Target, a short-chain dehydrogenase from Pseudomonas: MVPNLDSETLLANASQDLASVQALTVHLAFEVDGSHRDVALGICRILEGVQLMVDRMLDLYEVPEPE

Starting binder, a nanobody numbered sequentially along its chain: QVQLQESGGGLVQAGGSLRLSCAASGQGFRVIAMGWFRQAPGKEREFVALITWRGGVTYYADSVQGRFTISRDNAETTVYLQMNSLKPEDTAVYYCAAIATDLTVDGPLYLYWGQGTQVTVSS

Here is the predicted structure of the unmutated complex.
Amino acid sequence: MVPNLDSETLLANASQDLASVQALTVHLAFEVDGSHRDVALGICRILEGVQLMVDRMLDLYEVPEPE
Amino acid sequence: QVQLQESGGGLVQAGGSLRLSCAASGQGFRVIAMGWFRQAPGKEREFVALITWRGGVTYYADSVQGRFTISRDNAETTVYLQMNSLKPEDTAVYYCAAIATDLTVDGPLYLYWGQGTQVTVSS
């Protein structure tokens, strides 16, 4: 990790990692059944929520910052 | 409830191409991810491809990597599977699947399946 990365870059990296983890968890939810599927779907829901929070924060950085 | 409608299946010669579509419809739902599975007669259903709605991240089974492309249309809540360089072993019933709410964004997630569309690849 490069030292002194700004918050926008860290959030963008987190957003990409969250999207990747969601894809892996979705794959698991499609492949399992029963209580294992219920767990995987629960994880998908949590990840979606965290993803929305991170993406909302990133949206705030797309507005030009005052000096 | 979410309903999934597949279309685009049919008969094609080996080496040919086919495009499947799956439209999700219903009231009060939000899609998290959609994907495709297939089942040949006498075999277990196998994963083909998936795409997440947020971020558009894709994942493919090894057997179709490089030949199949999954894509989505957010406005129409539709997923597509472009199948190129088709082989006789791709012959199967192809099922659309989705992970979605059937309520608000804060509702529980459920897995939904389509009815299936037949793809037959002749040698």
């Amino acid at each position: 990790m490069v030292p002194n990365l700004d918050s926008e870059t860290l959030l963008a990296n987190a957003s990409q990692d969250l999207a990747s983890v969601q894809a892996l968890t979705v794959h698991l939810a499609f492949e399992v059944d029963g209580s294992h599927r219920d767990v995987a779907l629960g994880i998908c829901r949590i990840l979606e929520g965290v993803q929305l929070m991170v993406d909302r924060m990133l949206d705030l950085y797309e507005v030009p910052e005052p000096e | 409830q979410v309903q999934l409608q597949e279309s685009g299946g049919g008969l094609v010669q080996a080496g040919g191409s086919l495009r499947l579509s799956c439209a999700a419809s219903g009231q009060g739902f939000r899609v998290i991810a959609m994907g495709w599975f297939r089942q040949a007669p006498g075999k277990e259903r196998e994963f083909v491809a998936l795409i997440t709605w947020r971020g558009g991240v894709t994942y493919y089974a090894d057997s179709v990597q490089g030949r199949f492309t999954i894509s989505r249309d957010n406005a129409e809540t539709t997923v597509y599977l472009q199948m190129n360089s088709l082989k006789p072993e791709d012959t199967a019933v192809y099922y659309c699947a989705a992970i979605a709410t059937d309520l608000t964004v804060d509702g529980p997630l459920y897995l939904y399946w389509g009815q299936g569309t037949q793809v037959t690849v002749s040698s």

All structures and effects on binding described here are inferred by computation, and none has been measured.

## Step 1: I99F

The mutation I99F goes into CDR3 of the starting binder, and the modelled interface deteriorates sharply. The original isoleucine lies against V26, F30 and L41, a hydrophobic patch on the target's helices. With phenylalanine, no reliable bound arrangement is predicted, so there are no new contacts to inspect. Both side chains are nonpolar, which suggests that the trouble is shape: a rigid ring may not fit where a smaller, branched group does. The starting design remains the incumbent, the best so far.

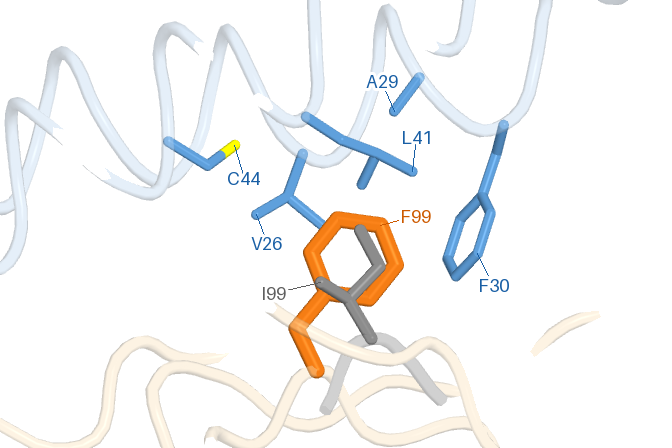
I99F near target V26, F30 and L41, with the old side chain in gray, the new one in orange and the target's residues in blue. The close-ups each come from a single predicted structure, whose polar contacts are dashed; some don't hold up in repeat predictions, and the text doesn't count them.

## Step 2: R30K

With R30K in CDR1, the modelled interface is essentially unchanged. The binder's arginine forms a salt bridge with target E48, and lysine forms the same bridge. Each carries a positive charge at the end of a flexible chain, and that seems to be enough here. The incumbent keeps R30.

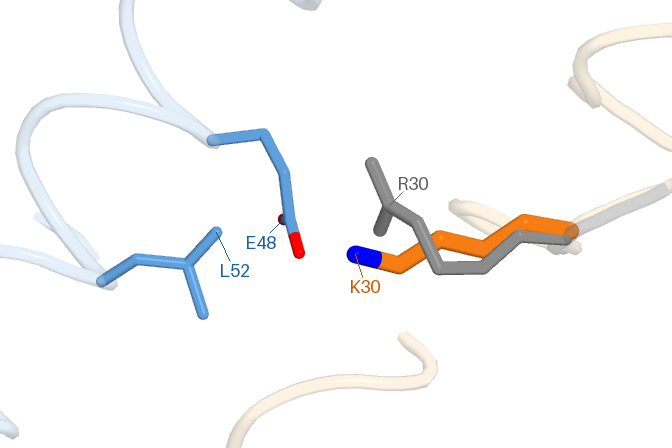
R30K with target E48 and L52.

## Step 3: I99P/L109V

Two CDR3 mutations, I99P/L109V, are made together, and the modelled interface deteriorates. Proline at 99 still meets target V26 and F30 but loses L41. Valine at 109 keeps target L41 and R45 but loses C44. Elsewhere, binder I32 gains target Q22 and C44, and binder V57 gains target S20.

Both replacements shorten the loop's reach, and proline also restricts the backbone. Either could be costly, and a joint change cannot tell us which. Neither is kept.

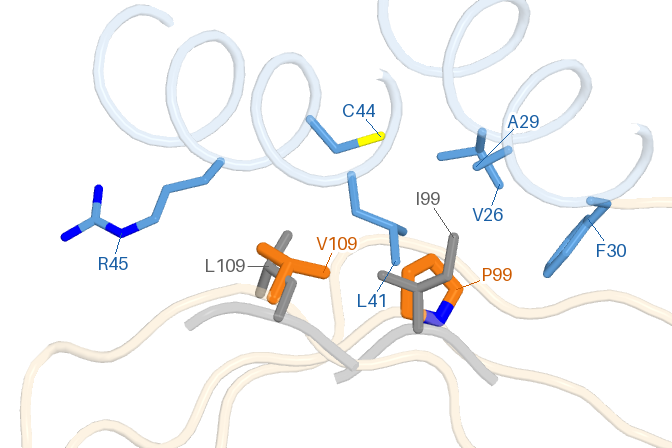
I99P/L109V among target V26, F30, L41, C44 and R45.

## Step 4: T52R/Y110T

The modelled interface deteriorates markedly under T52R/Y110T. In CDR2, binder T52 sits against target Q22 and A23. The much longer arginine keeps Q22, gives up A23 and extends to A19 and Q51, without forming a salt bridge. Nearby, binder V57 loses target A23 and binder Y59 loses target H27. In CDR3, Y110 only grazes target L41, and threonine there makes no lasting contact.

Arginine may be pushing CDR2 off its seat, although the loss of the tyrosine could also matter. The incumbent stands.

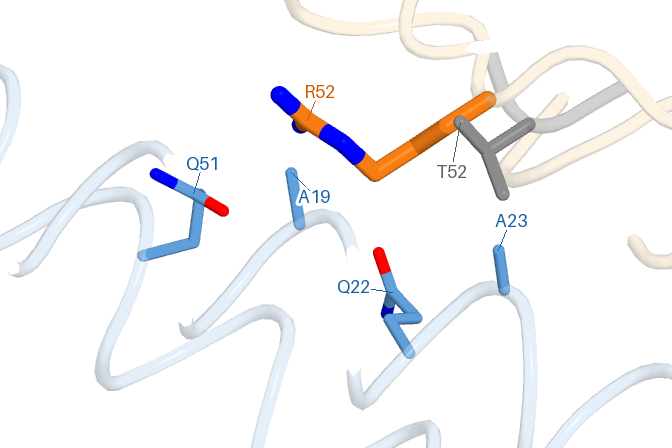
T52R with target A19, Q22, A23 and Q51.

## Step 5: L50V/L109V

L50V/L109V shortens a leucine in CDR2 and another in CDR3, and the modelled interface improves. Binder L50 touches target V26, H27 and F30, whereas valine retains only F30. Valine at 109 again holds target L41 and R45 without C44. Around them, the binder's framework residue F47 gains target F30 and E31, and I32 gains target Q22. Binder R54 loses target L52, and V57 loses target A19.

Smaller side chains may let the neighbouring surfaces settle together better. Since L109V also appears in step 3, it is evidently acceptable in at least some company, though its own contribution is unknown. This design becomes the incumbent.

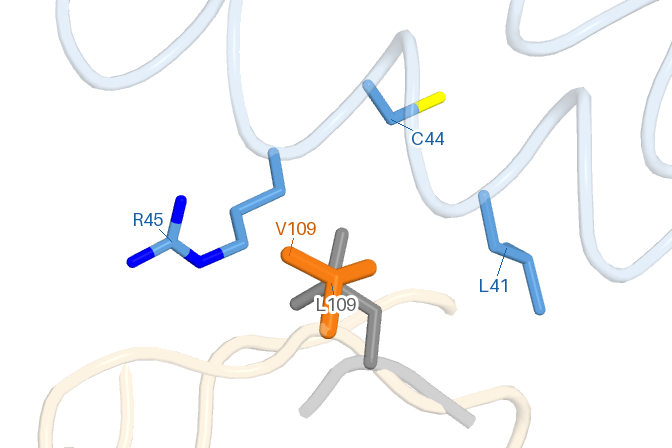
L109V with target L41, C44 and R45.

## Step 6: T52Y

When T52Y is introduced on its own, the modelled interface deteriorates severely. In the incumbent, binder T52 rests against target A23 and V26. Tyrosine meets the same residues, so its extra bulk brings no new partner, and binder R54 loses its salt bridge to target E48. Taken with the arginine of step 4, this suggests that position 52 lies too near the helix to house a large side chain. Threonine stays.

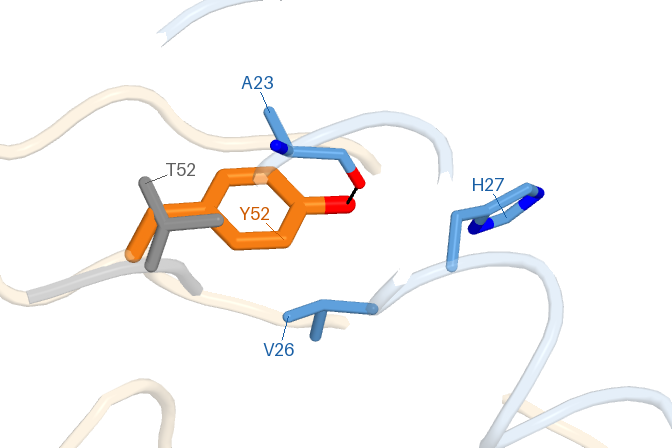
T52Y with target A23, V26 and H27.

## Step 7: L111Y

L111Y places an aromatic ring in CDR3, and the modelled interface deteriorates steeply. Binder L111 lies against target F30 and R37. Tyrosine keeps both and adds L41, so the contacts alone do not explain the result. Perhaps the rigid ring crowds the site, or its hydroxyl is poorly accommodated. Touching more of the target does not guarantee a better fit, and the mutation is dropped.

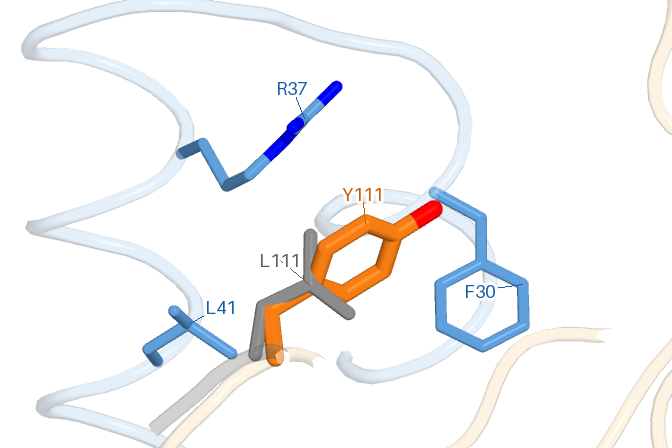
L111Y with target F30, R37 and L41.

## Step 8: G55D

The modelled interface improves with G55D in CDR2. The binder's glycine has no stable contact with the target, and the aspartate only brushes target A19. The more visible change is next door: binder R54 gains a hydrogen bond to target S15 and gives up its salt bridge to target E48.

The benefit is therefore probably indirect. Aspartate may steady the loop or reorient the adjacent arginine. Notice that the bridge lost here is the one lost in step 6, so it does not appear essential. G55D joins the incumbent.

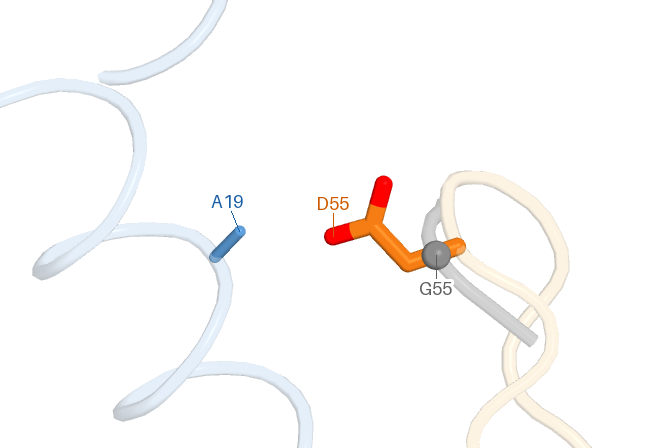
G55D beside target A19.

## Step 9: Y59T

Y59T removes a ring from CDR2, and the modelled interface deteriorates. Binder Y59 spans target A23 and H27, while threonine reaches only H27. Binder F47 also loses target E31. The broad tyrosine presumably covers this stretch of helix in a way that a short side chain cannot. The incumbent keeps Y59.

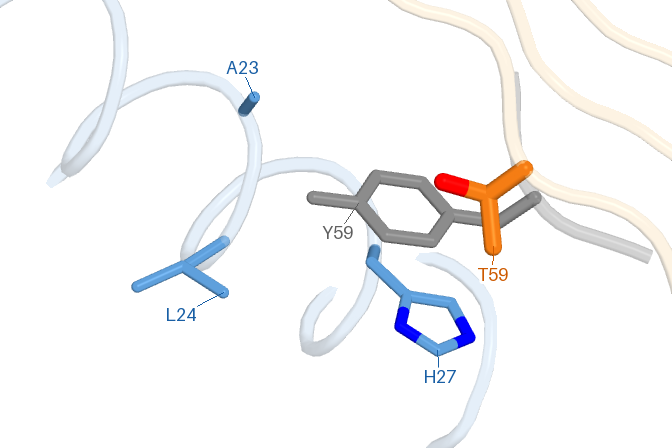
Y59T with target A23, L24 and H27.

## Step 10: Y59L/V109L

Under Y59L/V109L, which restores the starting residue at 109, the modelled interface deteriorates. Leucine at 59 keeps target A23 and H27 and adds L24. Leucine at 109 meets target L41, C44 and R45, where the incumbent's valine now meets just R45. Binder D55 and V57 also settle against target A19.

There are costs elsewhere. Binder I32 loses target Q22, F47 loses target F30, and V50 loses target V26. Binder R30 also comes close to target R45, bringing like charges together. The local gains may come at the expense of the overall fit, but the blame cannot be divided between the mutations. Both are discarded.

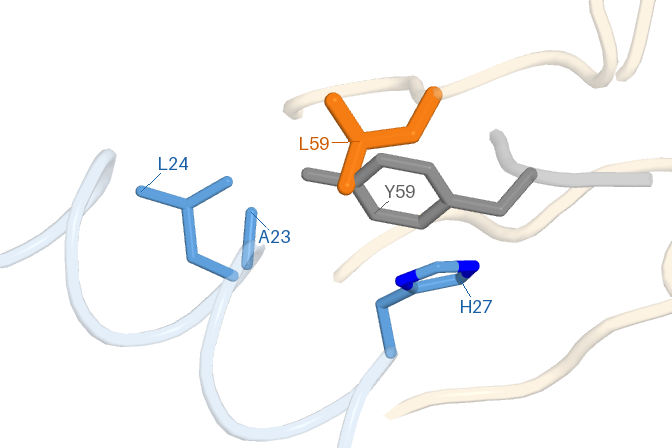
Y59L with target A23, L24 and H27.

## Step 11: P108G

P108G in CDR3 leaves the modelled interface about the same. Proline and glycine each make only glancing contact with target R45. They differ greatly in backbone freedom, so the result suggests that the interface does not depend on rigidity at this position. The incumbent retains P108.

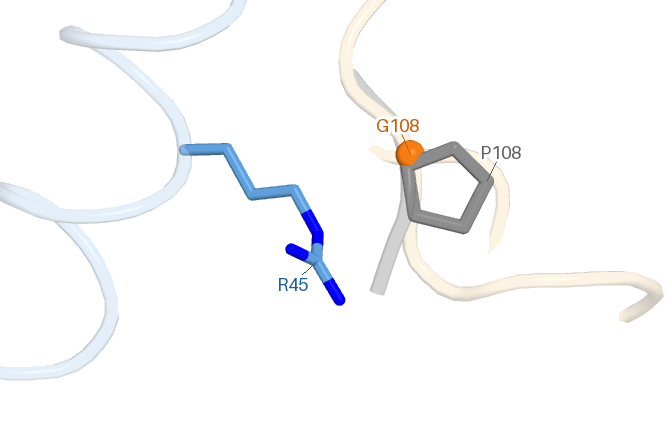
P108G beside target R45.

## Step 12: I32L/V50L

I32L/V50L puts leucine into CDR1 and back into CDR2, and the modelled interface deteriorates sharply. Binder I32 lies against target Q22 and E48, but leucine, with the same atoms branched differently, keeps only E48. Leucine at 50 adds target H27 to the V26 and F30 that valine touches in the incumbent, while binder T52 loses target V26. Either change might disturb the fit along this helix, and neither is carried forward.

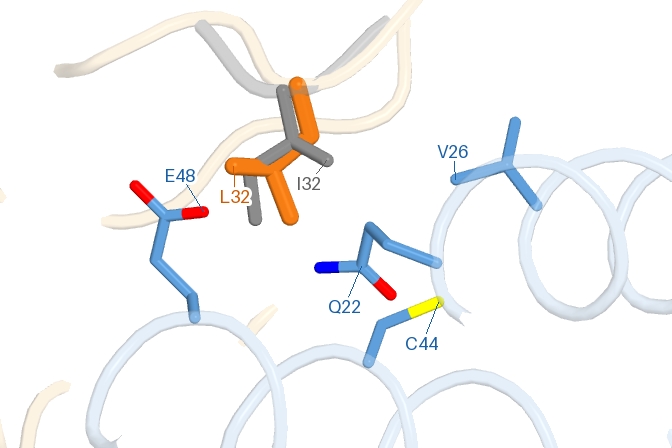
I32L with target Q22, V26, C44 and E48.

## Step 13: V50L

With V50L alone, the modelled interface deteriorates. Leucine again adds target H27, and binder T52 again loses target V26, so that loss does not require I32L. The longer side chain plausibly holds its neighbour away from the helix.

This comparison isolates a preference for valine at 50, and supports a role for L50V in step 5. The decline is also milder than in step 12, implying that I32L adds a cost of its own there. The incumbent is unchanged.

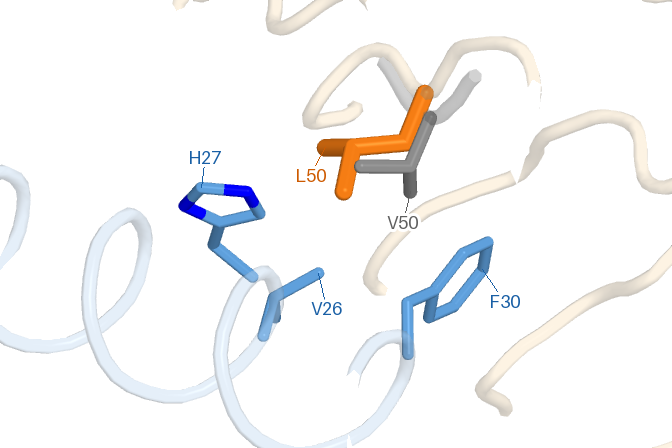
V50L with target V26, H27 and F30.

## Step 14: I32Q/I99F

The pair I32Q/I99F replaces isoleucines in CDR1 and CDR3, and the modelled interface deteriorates drastically. In the incumbent, I32 meets target Q22 and E48, and I99 meets target V26, F30 and L41. After the change, the prediction finds no dependable placement for the binder. I99F does this by itself in step 1, so we learn little about glutamine at 32. Both isoleucines remain.

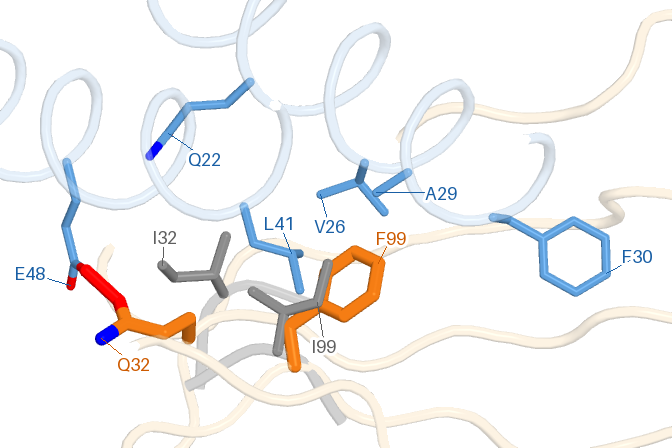
I32Q/I99F among target Q22, V26, F30, L41 and E48.

## Step 15: T101M/L111M

T101M/L111M brings two methionines into CDR3, and the modelled interface improves. Binder T101 has no persistent target contact, whereas methionine reaches target E48, probably lying along the nonpolar part of its side chain. Methionine at 111 preserves leucine's contacts with target F30 and R37. Binder V50 loses target V26.

The added reach at 101 could supply the gain. So could the flexibility at 111, where methionine may adapt to a space that the tyrosine of step 7 seems to fit poorly. Neither is tested alone, and both enter the incumbent.

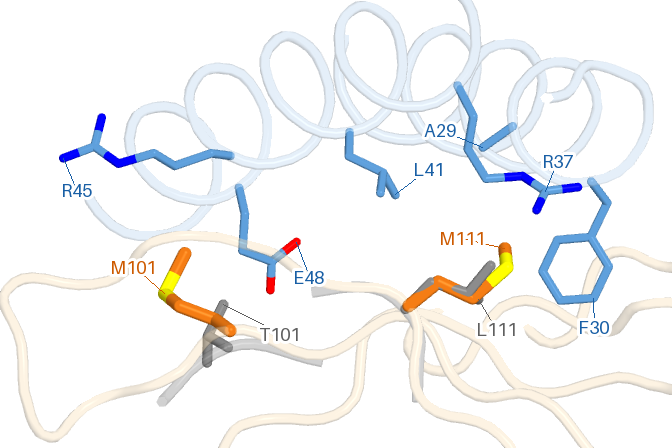
T101M/L111M among target F30, R37, L41, R45 and E48.

## Step 16: G35I/Y110G

With G35I/Y110G, the modelled interface deteriorates greatly. Binder G35, in CDR1, is barely in reach of target F30, while isoleucine presses against both V26 and F30. Glycine at 110 loses the tyrosine's faint contact with target L41. Binder R30 loses target L52 and its salt bridge to E48, as R54 picks up both. Binder T52 gains target Q22, and F47 loses target F30.

Isoleucine may fill space that the target needs, shifting the binder. Alternatively, Y110 may support CDR3, since both designs that replace it fare badly, though each carries another mutation. The incumbent stands.

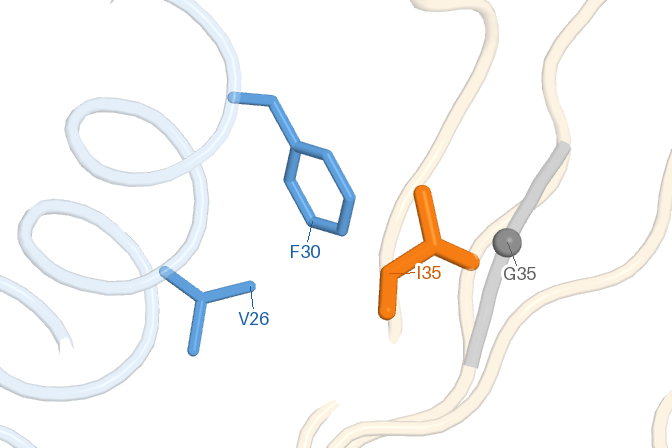
G35I with target V26 and F30.

## The design and its target

The best design is that of step 15. It carries L50V/G55D/T101M/V109 in place of the starting L50, G55, T101 and L109, together with L111M, and its confidently modelled interface is greatly improved over the start.

Final binder: QVQLQESGGGLVQAGGSLRLSCAASGQGFRVIAMGWFRQAPGKEREFVAVITWRDGVTYYADSVQGRFTISRDNAETTVYLQMNSLKPEDTAVYYCAAIAMDLTVDGPVYMYWGQGTQVTVSS

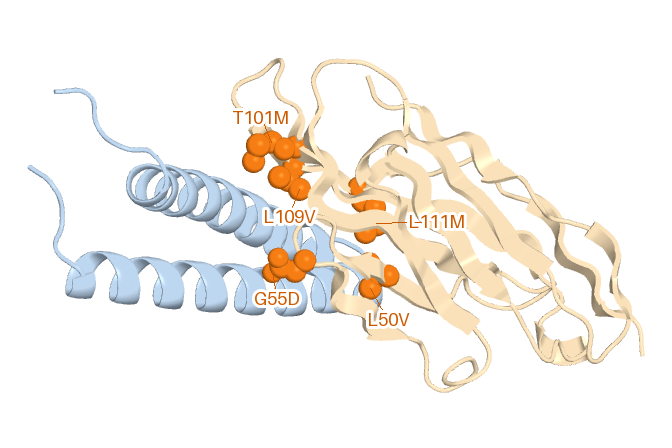
The whole final complex, with the target in pale blue, the binder in pale orange and the side chains that differ from the start as orange spheres.

The predictions favor a closely fitted nonpolar surface around target V26, F30 and L41. Binder I99 touches each of these, A33 meets V26, and F37, F47, V50, A97 and M111 surround F30. Isoleucine suits position 99, and valine is preferred to leucine at 50. Methionine at 111 and valine at 109 fit well, with evidence only from paired mutations.

Along target A23 and H27, the models prefer a compact T52 and a broad Y59. Around target E48, they favor isoleucine at 32, accommodate methionine at 101, and accept arginine or lysine at 30. Aspartate is favored at binder position 55, beside an R54 that hydrogen-bonds to target S15 and forms a salt bridge with the target's own D55. The backbone of binder D106 and G107 hydrogen-bonds to target R45.

The predictions argue against phenylalanine at 99, tyrosine at 52 or 111, and trimming Y59 to threonine. More tentatively, they discourage arginine at 52, leucine at 32, bulk at 35 and replacing Y110. On this target, they favor side chains that leave their neighbours well seated over those that merely touch more residues.